How does an antibody hold a surface where greasy side chains, charged groups and exposed backbone lie side by side? That is the problem posed by this site on a bacterial 8-oxo-dGTP diphosphatase, which spans several strands, a helix and the acidic loop that follows it.

Here is the target: MEQANQRPIRVVAGLIFHDRRLLACQRHAGATFPLKWEFPGGKVENGESDLDALRRELKEELGIDVHDAELISAYEHSYNGGPRVSLCFYNVKSFHGEATNLVFQQISWEKVTDLGSLDFLEGDRRLIEQLLASDGEAPSDVERGR

And here is our starting antibody Fv: VH: QVQLQESGPGLVKPSETLSLTCTVSGFSVSKKWLHWVRQAPGKGLEWLGVILPSGKTTYNTPFTSRLTISVDTSKNQFSLKLSSVTAADTAVYYCARLNPIARDHWGQGTLVTVSS VL: EIVLTQSPDFQSVTPKEKVTITCRASQSVWLALHWYQQKPDQSPKLLIKHVSTLESGIPSRFSGSGSGTDFTLTINSLEAEDAATYYCQQMDTLLLTFGQGTKLEIK

A model of the two together, with the target as the first chain:
Amino acid sequence: MEQANQRPIRVVAGLIFHDRRLLACQRHAGATFPLKWEFPGGKVENGESDLDALRRELKEELGIDVHDAELISAYEHSYNGGPRVSLCFYNVKSFHGEATNLVFQQISWEKVTDLGSLDFLEGDRRLIEQLLASDGEAPSDVERGR
Amino acid sequence: QVQLQESGPGLVKPSETLSLTCTVSGFSVSKKWLHWVRQAPGKGLEWLGVILPSGKTTYNTPFTSRLTISVDTSKNQFSLKLSSVTAADTAVYYCARLNPIARDHWGQGTLVTVSS
Amino acid sequence: EIVLTQSPDFQSVTPKEKVTITCRASQSVWLALHWYQQKPDQSPKLLIKHVSTLESGIPSRFSGSGSGTDFTLTINSLEAEDAATYYCQQMDTLLLTFGQGTKLEIK
């Protein structure tokens, strides 16, 4: 018996642009959805704002301190047999530190046009279609900290 | 510069097919999400449908049996065909490039009148 | 099908006053709610995307709020140039839906 009124899980993800490349991250072989590609981020916890969750996740995953981020895409996605998720994608406009792979199988700076060749999570595919269709008007490169 | 411009007959007889073309410049029709939207005189905006770079189309439910959106990459155009028109199909028709991440780009609109 | 219902349909307004327009969705659209302005004989113009993010070049007197099913467009200190019809629009999926519109006229 499924409940139609169950709230979706809220997920934030960071888009980090550098030199017209976007940071893509591969999930660890031992994780759920093993070896799938994603943008770095995670679930919003009770009492967190989206920005607080994004800062926490990107610190944990990449070792960076996010200063400024802007919501650029948001939509709901239902995984087969799983809960609905509310996906919120933020352009990371500025951060301090050096992005370092702390948790992923690998990380890679990819041209937007090459993202379609990576095996992304199904929930991220709509964003990739949006990015591919936005060529020439994509978010500006991120400003790194001093 | 990104531009979109609608063209086609301004008058269509009832029961016939309304056919419009959107000519675009500054981008390739094969690379963007391309929409048709209409507005009957004195009424609100009504979304008709979209065509994706993959060629996949999605139509607003009332139009699924009458509407065809297609792309001609050699002419850098996309088109609308709406069959079996009635006076209720009299409207200004807009072509548009819409994407949540990018800026909107709209054509100027073209009035199509359905009348005997 | 997602239906967007705006209120009011029409409002006669005085310059410098605060104007509030509401949009209610028949089911949740999360943050995928956008606002358009249309002046007579012009194409629609995007004002706000994702509930509250102003498009480049849009005056700061425009703001948006809400989430889920209930959304509000606010114009603080209305100016004469703001006389137009306003539409909410959802884009939670590839399907787009517009509200029926709210026409603002200057008294």

Every structure and binding outcome here is a computational prediction, and none comes from an assay. Numbering runs sequentially along each chain. I mark antibody residues VH or VL, so unmarked residues belong to the target. Each step makes swaps in the best design so far, the parent sequence, and is compared with it.

We begin in CDR-H3 with VH R103I. By the model's reckoning, this variant is a weaker binder than the parent sequence. The arginine residue makes a backbone hydrogen bond to E137, while the isoleucine variant cannot be placed reliably. Isoleucine has the same backbone, so the cost may lie in loop shape or in losing positive charge near an acid.

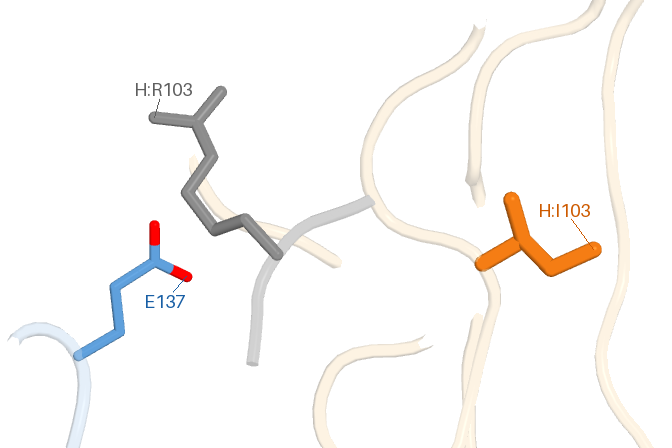
VH R103I near E137, overlaid on the parent sequence's pose, with the old side chain gray, the new one orange and target residues blue. Dashes in these pictures mark polar contacts in a single prediction; the text counts only contacts that most of the models share.

Step two pairs VH K32R in CDR-H1 with VL A32D in CDR-L1. Computationally, this variant binds comparably to the parent sequence. Lysine's hydrogen bonds to the backbone of A133 and D135 give way to arginine's contact with A133 and salt bridge to D135, plausibly an even trade. The aspartate, like the alanine, only grazes A74. Neither swap is kept.

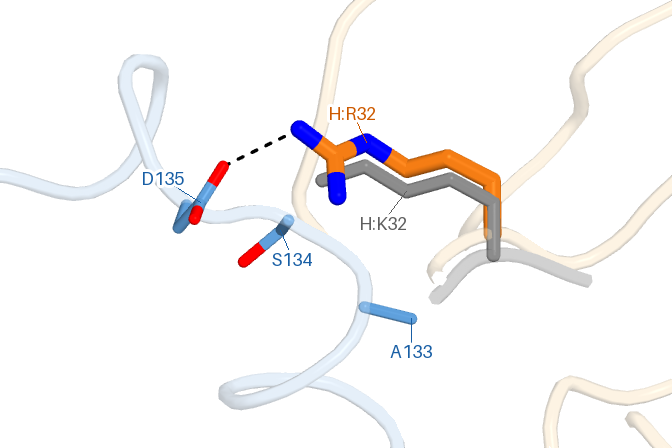
VH K32R beside A133, S134 and D135.

Now take VH K32Y alone. All told, it is predicted to bind the target about the same. Tyrosine rests against A133 and S134 and still hydrogen-bonds to the D135 backbone, so this position does not appear to need a charge. The lysine stays.

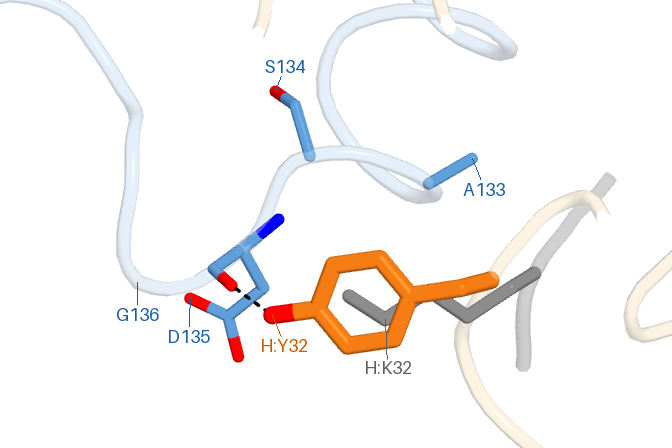
VH K32Y with the stretch from A133 to G136.

Next we look at VL L31T, in CDR-L1. The predicted call is reduced binding. Leucine lies against A74, and with threonine the binding arrangement becomes uncertain. A short, polar, beta-branched side chain may suit this spot poorly, though we have no dependable contacts to confirm that.

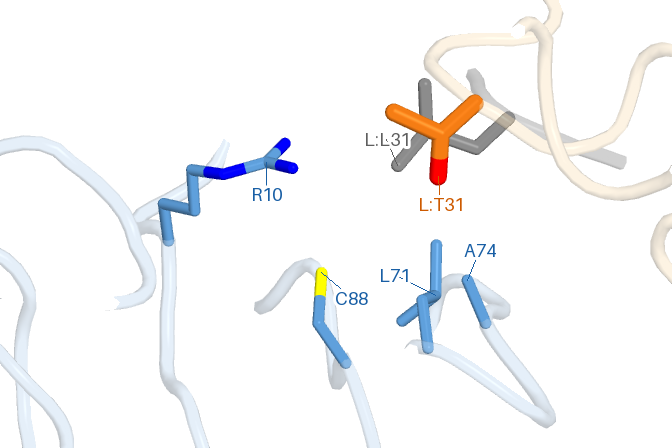
VL L31T among R10, L71, A74 and C88.

Back in CDR-H3, we have VH A102V. Think of it as a predicted downgrade. Alanine nestles against S134 and E137, whereas the valine variant yields no trustworthy placement. One reading is that there is no room for two more methyl groups. Our parent sequence is still the starting one.

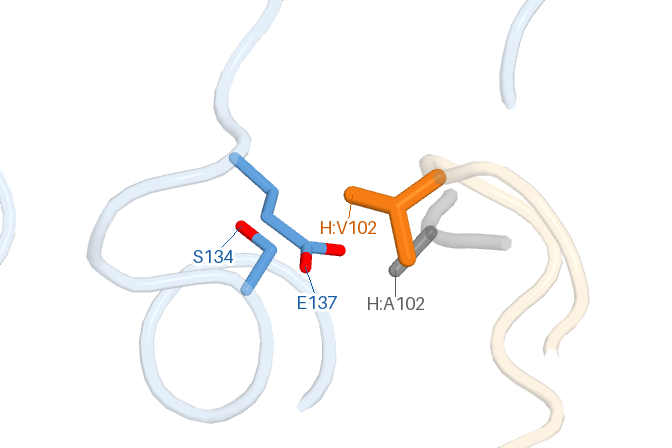
VH A102V next to S134 and E137.

Step six is VL D92L, in CDR-L3. By the model's reckoning, this is a far stronger binder. Aspartate merely brushes R126. Leucine settles against Y75 and E76, with a backbone-to-backbone hydrogen bond to E76 and another backbone hydrogen bond to R126. Replacing an acid near E76 with a hydrocarbon probably lets the loop approach the strand. Other contacts shift too: VH I101 reaches I72, VL L31 moves from A74 to L71, and VL W30 leaves E76. We carry this swap forward.

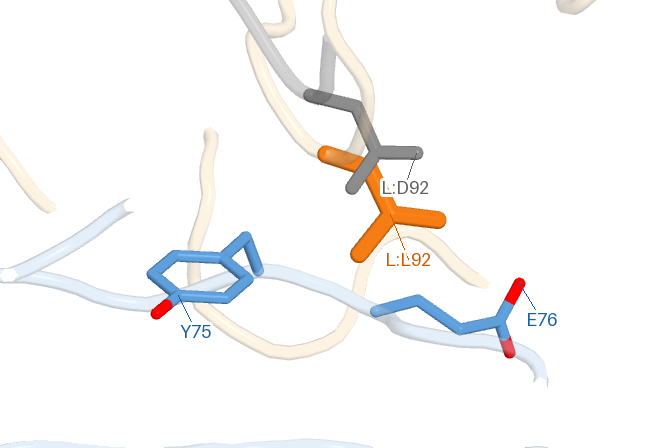
VL D92L alongside Y75 and E76.

Then come VH W33P in CDR-H1 and VL T93Q in CDR-L3. Computationally, the pair binds far less favorably than the parent sequence. Tryptophan covers R126, E129 and Q130, and threonine skims R126, but the variant's position on the target is unresolved. Proline may distort its loop, although we cannot separate the two swaps.

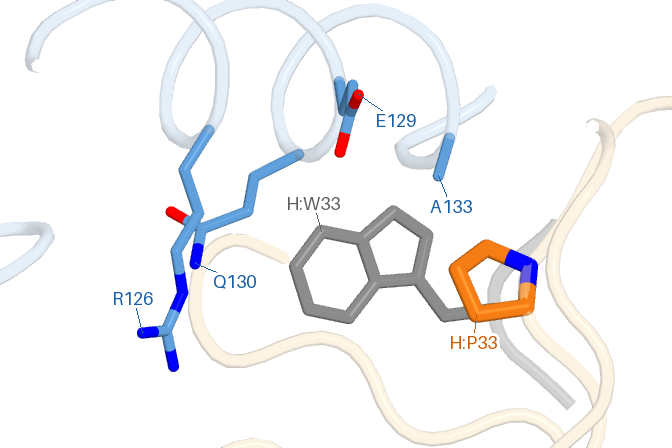
VH W33P facing R126, E129, Q130 and A133.

Step eight combines VH L52Y in CDR-H2 with VH N99S in CDR-H3. All told, the variant is expected to bind more weakly. Leucine hardly reaches E129, but asparagine leans on Q130 and hydrogen-bonds to its backbone. Neither replacement keeps a lasting contact, and VH I101 loses I72. Serine may be too short for that hydrogen bond, though the tyrosine could share the blame.

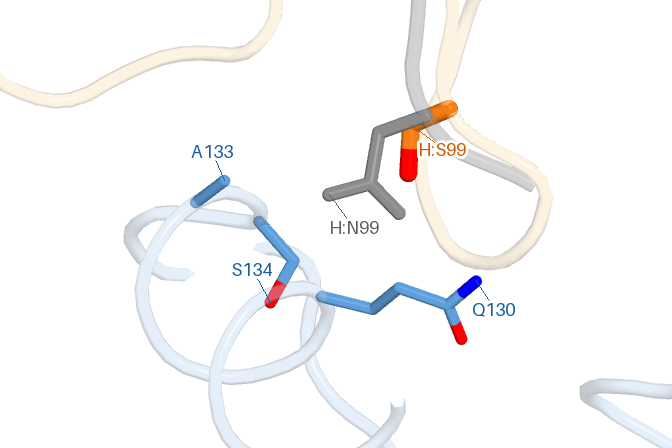
VH N99S near Q130, A133 and S134.

We look next at VH P53Y, in CDR-H2. The predicted call is greatly enhanced binding. Proline has no consistent hold on the target, whereas tyrosine lies against E129 and L132, presumably covering helix surface that was left open. Elsewhere, VH R97 gains a salt bridge to D135 and VL T93 a backbone hydrogen bond to R126, while VH K32 loses its bond to A133. This becomes the parent sequence.

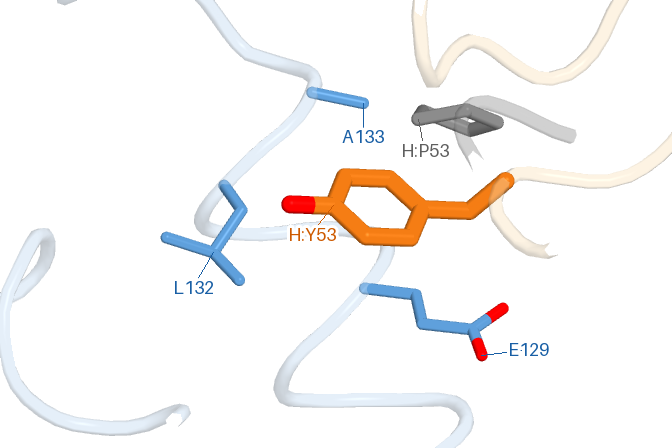
VH P53Y with E129, L132 and A133.

Now consider VH W33D together with VL L92F. Think of this pair as a modelled upgrade. Tryptophan's contact with R126 and hydrogen bond to E129 are exchanged for an aspartate salt bridge to R126. Phenylalanine keeps leucine's hold on Y75 and E76, including the backbone pairing, and extends to S86. CDR-L3 gives up its backbone hydrogen bonds to R126. The matched charge, the broader ring or both could explain the gain, and both swaps go forward.

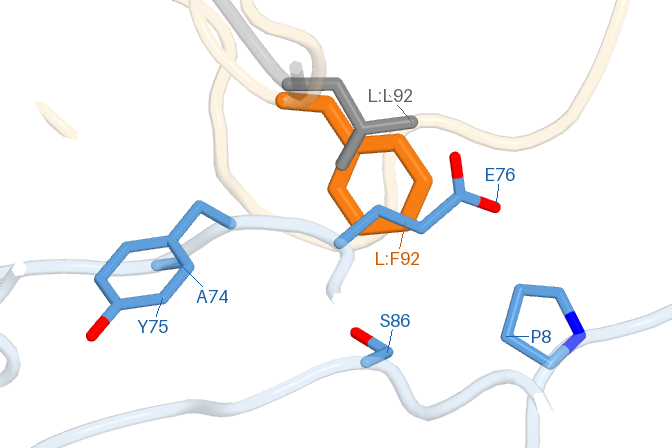
VL L92F amid P8, A74, Y75, E76 and S86.

Step eleven brings VH I101F in CDR-H3 and VL T53V in CDR-L2. By the model's reckoning, this is a weaker binder. Phenylalanine retains isoleucine's contacts with I72, Q130 and L131 and adds L15, L127 and P139. Valine presses against E70, which threonine scarcely meets. So more contact need not help. Perhaps the ring displaces its neighbors, since VH N99 stops leaning on Q130, or perhaps valine makes a poor partner for an acid.

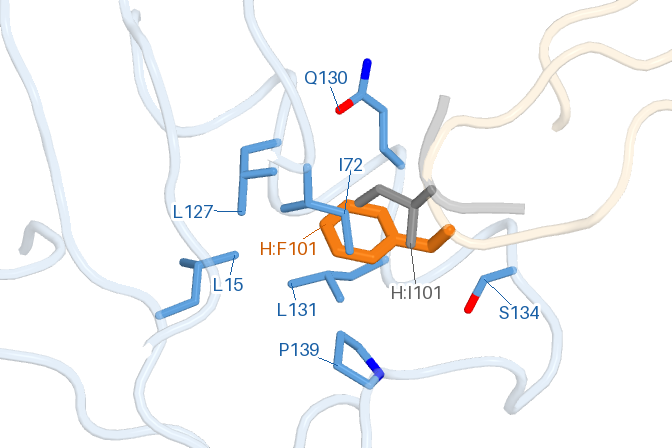
VH I101F with neighbors including L15, I72, L127, Q130 and L131.

What about VH Y53R with VH R103H? Computationally, this variant binds much less favorably. The new arginine keeps tyrosine's helix contacts and adds a salt bridge to E129. Histidine, however, only rests against E137, where the old arginine has both a hydrogen bond and a salt bridge. The bridges from VH D33 to R126 and VH R97 to D135 also vanish, probably outweighing the new one.

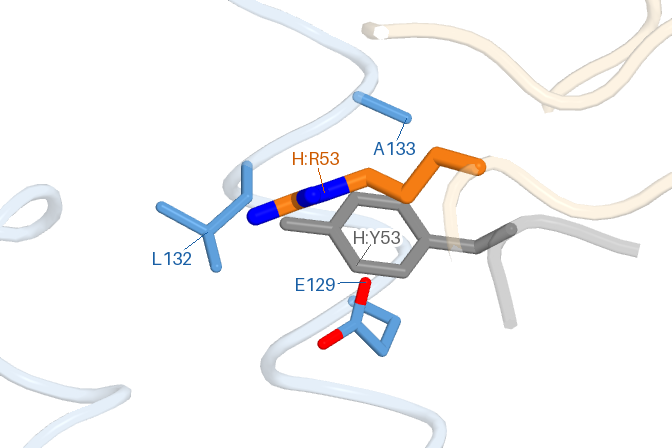
VH Y53R beside E129, L132 and A133.

Step thirteen takes VH Y53R again, now with VL F92L. All told, it is predicted to bind far more weakly. Arginine pairs with E129 and touches L132 but loses A133. Leucine gives up S86 and recovers its backbone bond to R126. The VH D33 salt bridge disappears again, this time with VH R103 intact. That casts suspicion on the shared swap without isolating it.

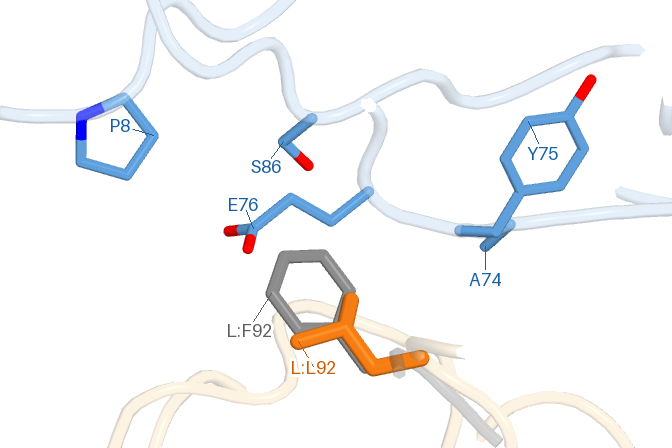
VL F92L with P8, A74, Y75, E76 and S86.

Now we look at VL W30V in CDR-L1 with VL H50F in CDR-L2. The predicted call is enhanced binding. Valine keeps tryptophan's contact with R10 but lets go of S86, while phenylalanine covers L71 and I72, as histidine does, and adds S73. A less polar ring plausibly suits that greasy stretch of strand, though either swap could be responsible. Both enter the parent sequence.

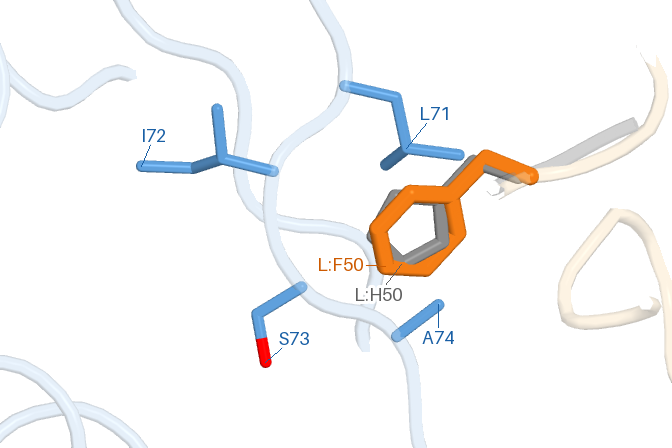
VL H50F along L71, I72, S73 and A74.

We return to CDR-L1 for VL L31K. Think of it as neutral for predicted binding. Leucine sits against L71 and lysine only brushes it. Meanwhile VL V30 loses R10 and VL F92 gains A74. Lysine's long, flexible chain may fit where threonine does not, which would make shape matter more than greasiness here. The leucine stays.

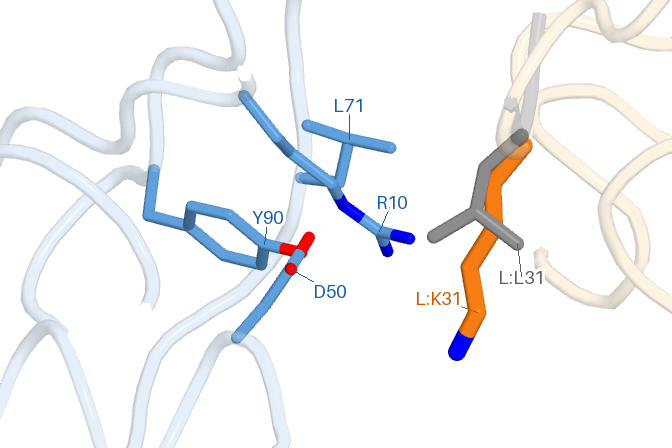
VL L31K among R10, D50, L71 and Y90.

Step sixteen joins VH Y53M to VL A32R. By the model's reckoning, this is a much weaker binder. Methionine only skims E129, L132 and A133, where tyrosine sits snugly. Arginine improves on alanine's faint contact with A74 and forms a salt bridge to E76, but the bridges from VH D33 and VH R97 are lost. Losing the ring may loosen the grip on the helix, or the bulky arginine may shift the antibody.

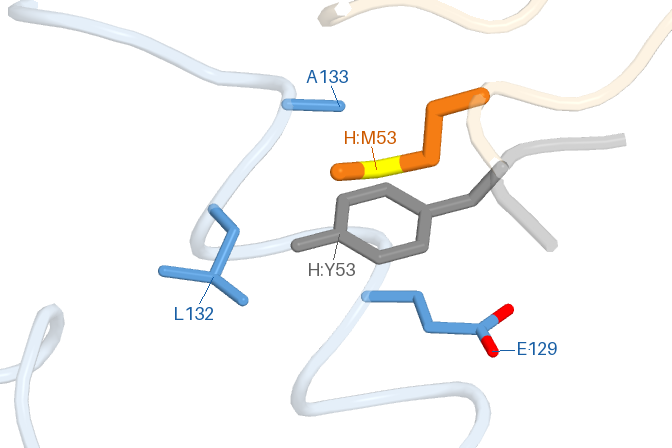
VH Y53M near E129, L132 and A133.

The best design overall is therefore the one from step fourteen. Relative to the start it carries VH W33D, VH P53Y, VL W30V, VL H50F and VL D92F, and it is predicted to bind far better, with a confidently modelled interface.

Here is its sequence: VH: QVQLQESGPGLVKPSETLSLTCTVSGFSVSKKDLHWVRQAPGKGLEWLGVILYSGKTTYNTPFTSRLTISVDTSKNQFSLKLSSVTAADTAVYYCARLNPIARDHWGQGTLVTVSS VL: EIVLTQSPDFQSVTPKEKVTITCRASQSVVLALHWYQQKPDQSPKLLIKFVSTLESGIPSRFSGSGSGTDFTLTINSLEAEDAATYYCQQMFTLLLTFGQGTKLEIK

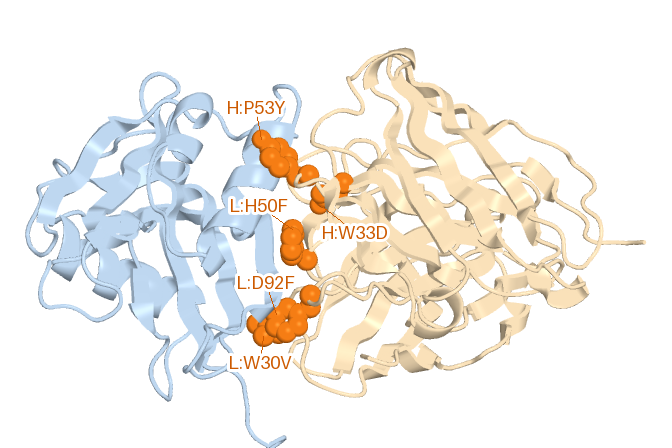
The whole final complex, with the target pale blue, the antibody pale orange and side chains that differ from the start as orange spheres.

So what does this target want? The predictions favor aromatic rings on both the helix and the strands: VH Y53 over E129, L132 and A133, VL F50 along L71 to S73, and VL F92 against Y75, E76 and S86, its backbone paired with E76. They also favor matched charges, with VH D33 facing R126, VH R97 facing D135 and VH R103 facing E137. In the middle of CDR-H3 they favor keeping the hydrogen-bonding VH N99, the aliphatic VH I101 and the small VH A102. The cleanest evidence for gains concerns tyrosine at VH 53 and a hydrophobic side chain at VL 92, since the other gains come in pairs. VH 32 is comparatively forgiving.

The predictions argue against an acid at VL 92, threonine at VL 31, valine at VH 102 and isoleucine at VH 103. Less directly, they argue against proline at VH 33 and against replacing the tyrosine at VH 53. And they do not reward a new contact or salt bridge that comes at the expense of the charge pairs already in place.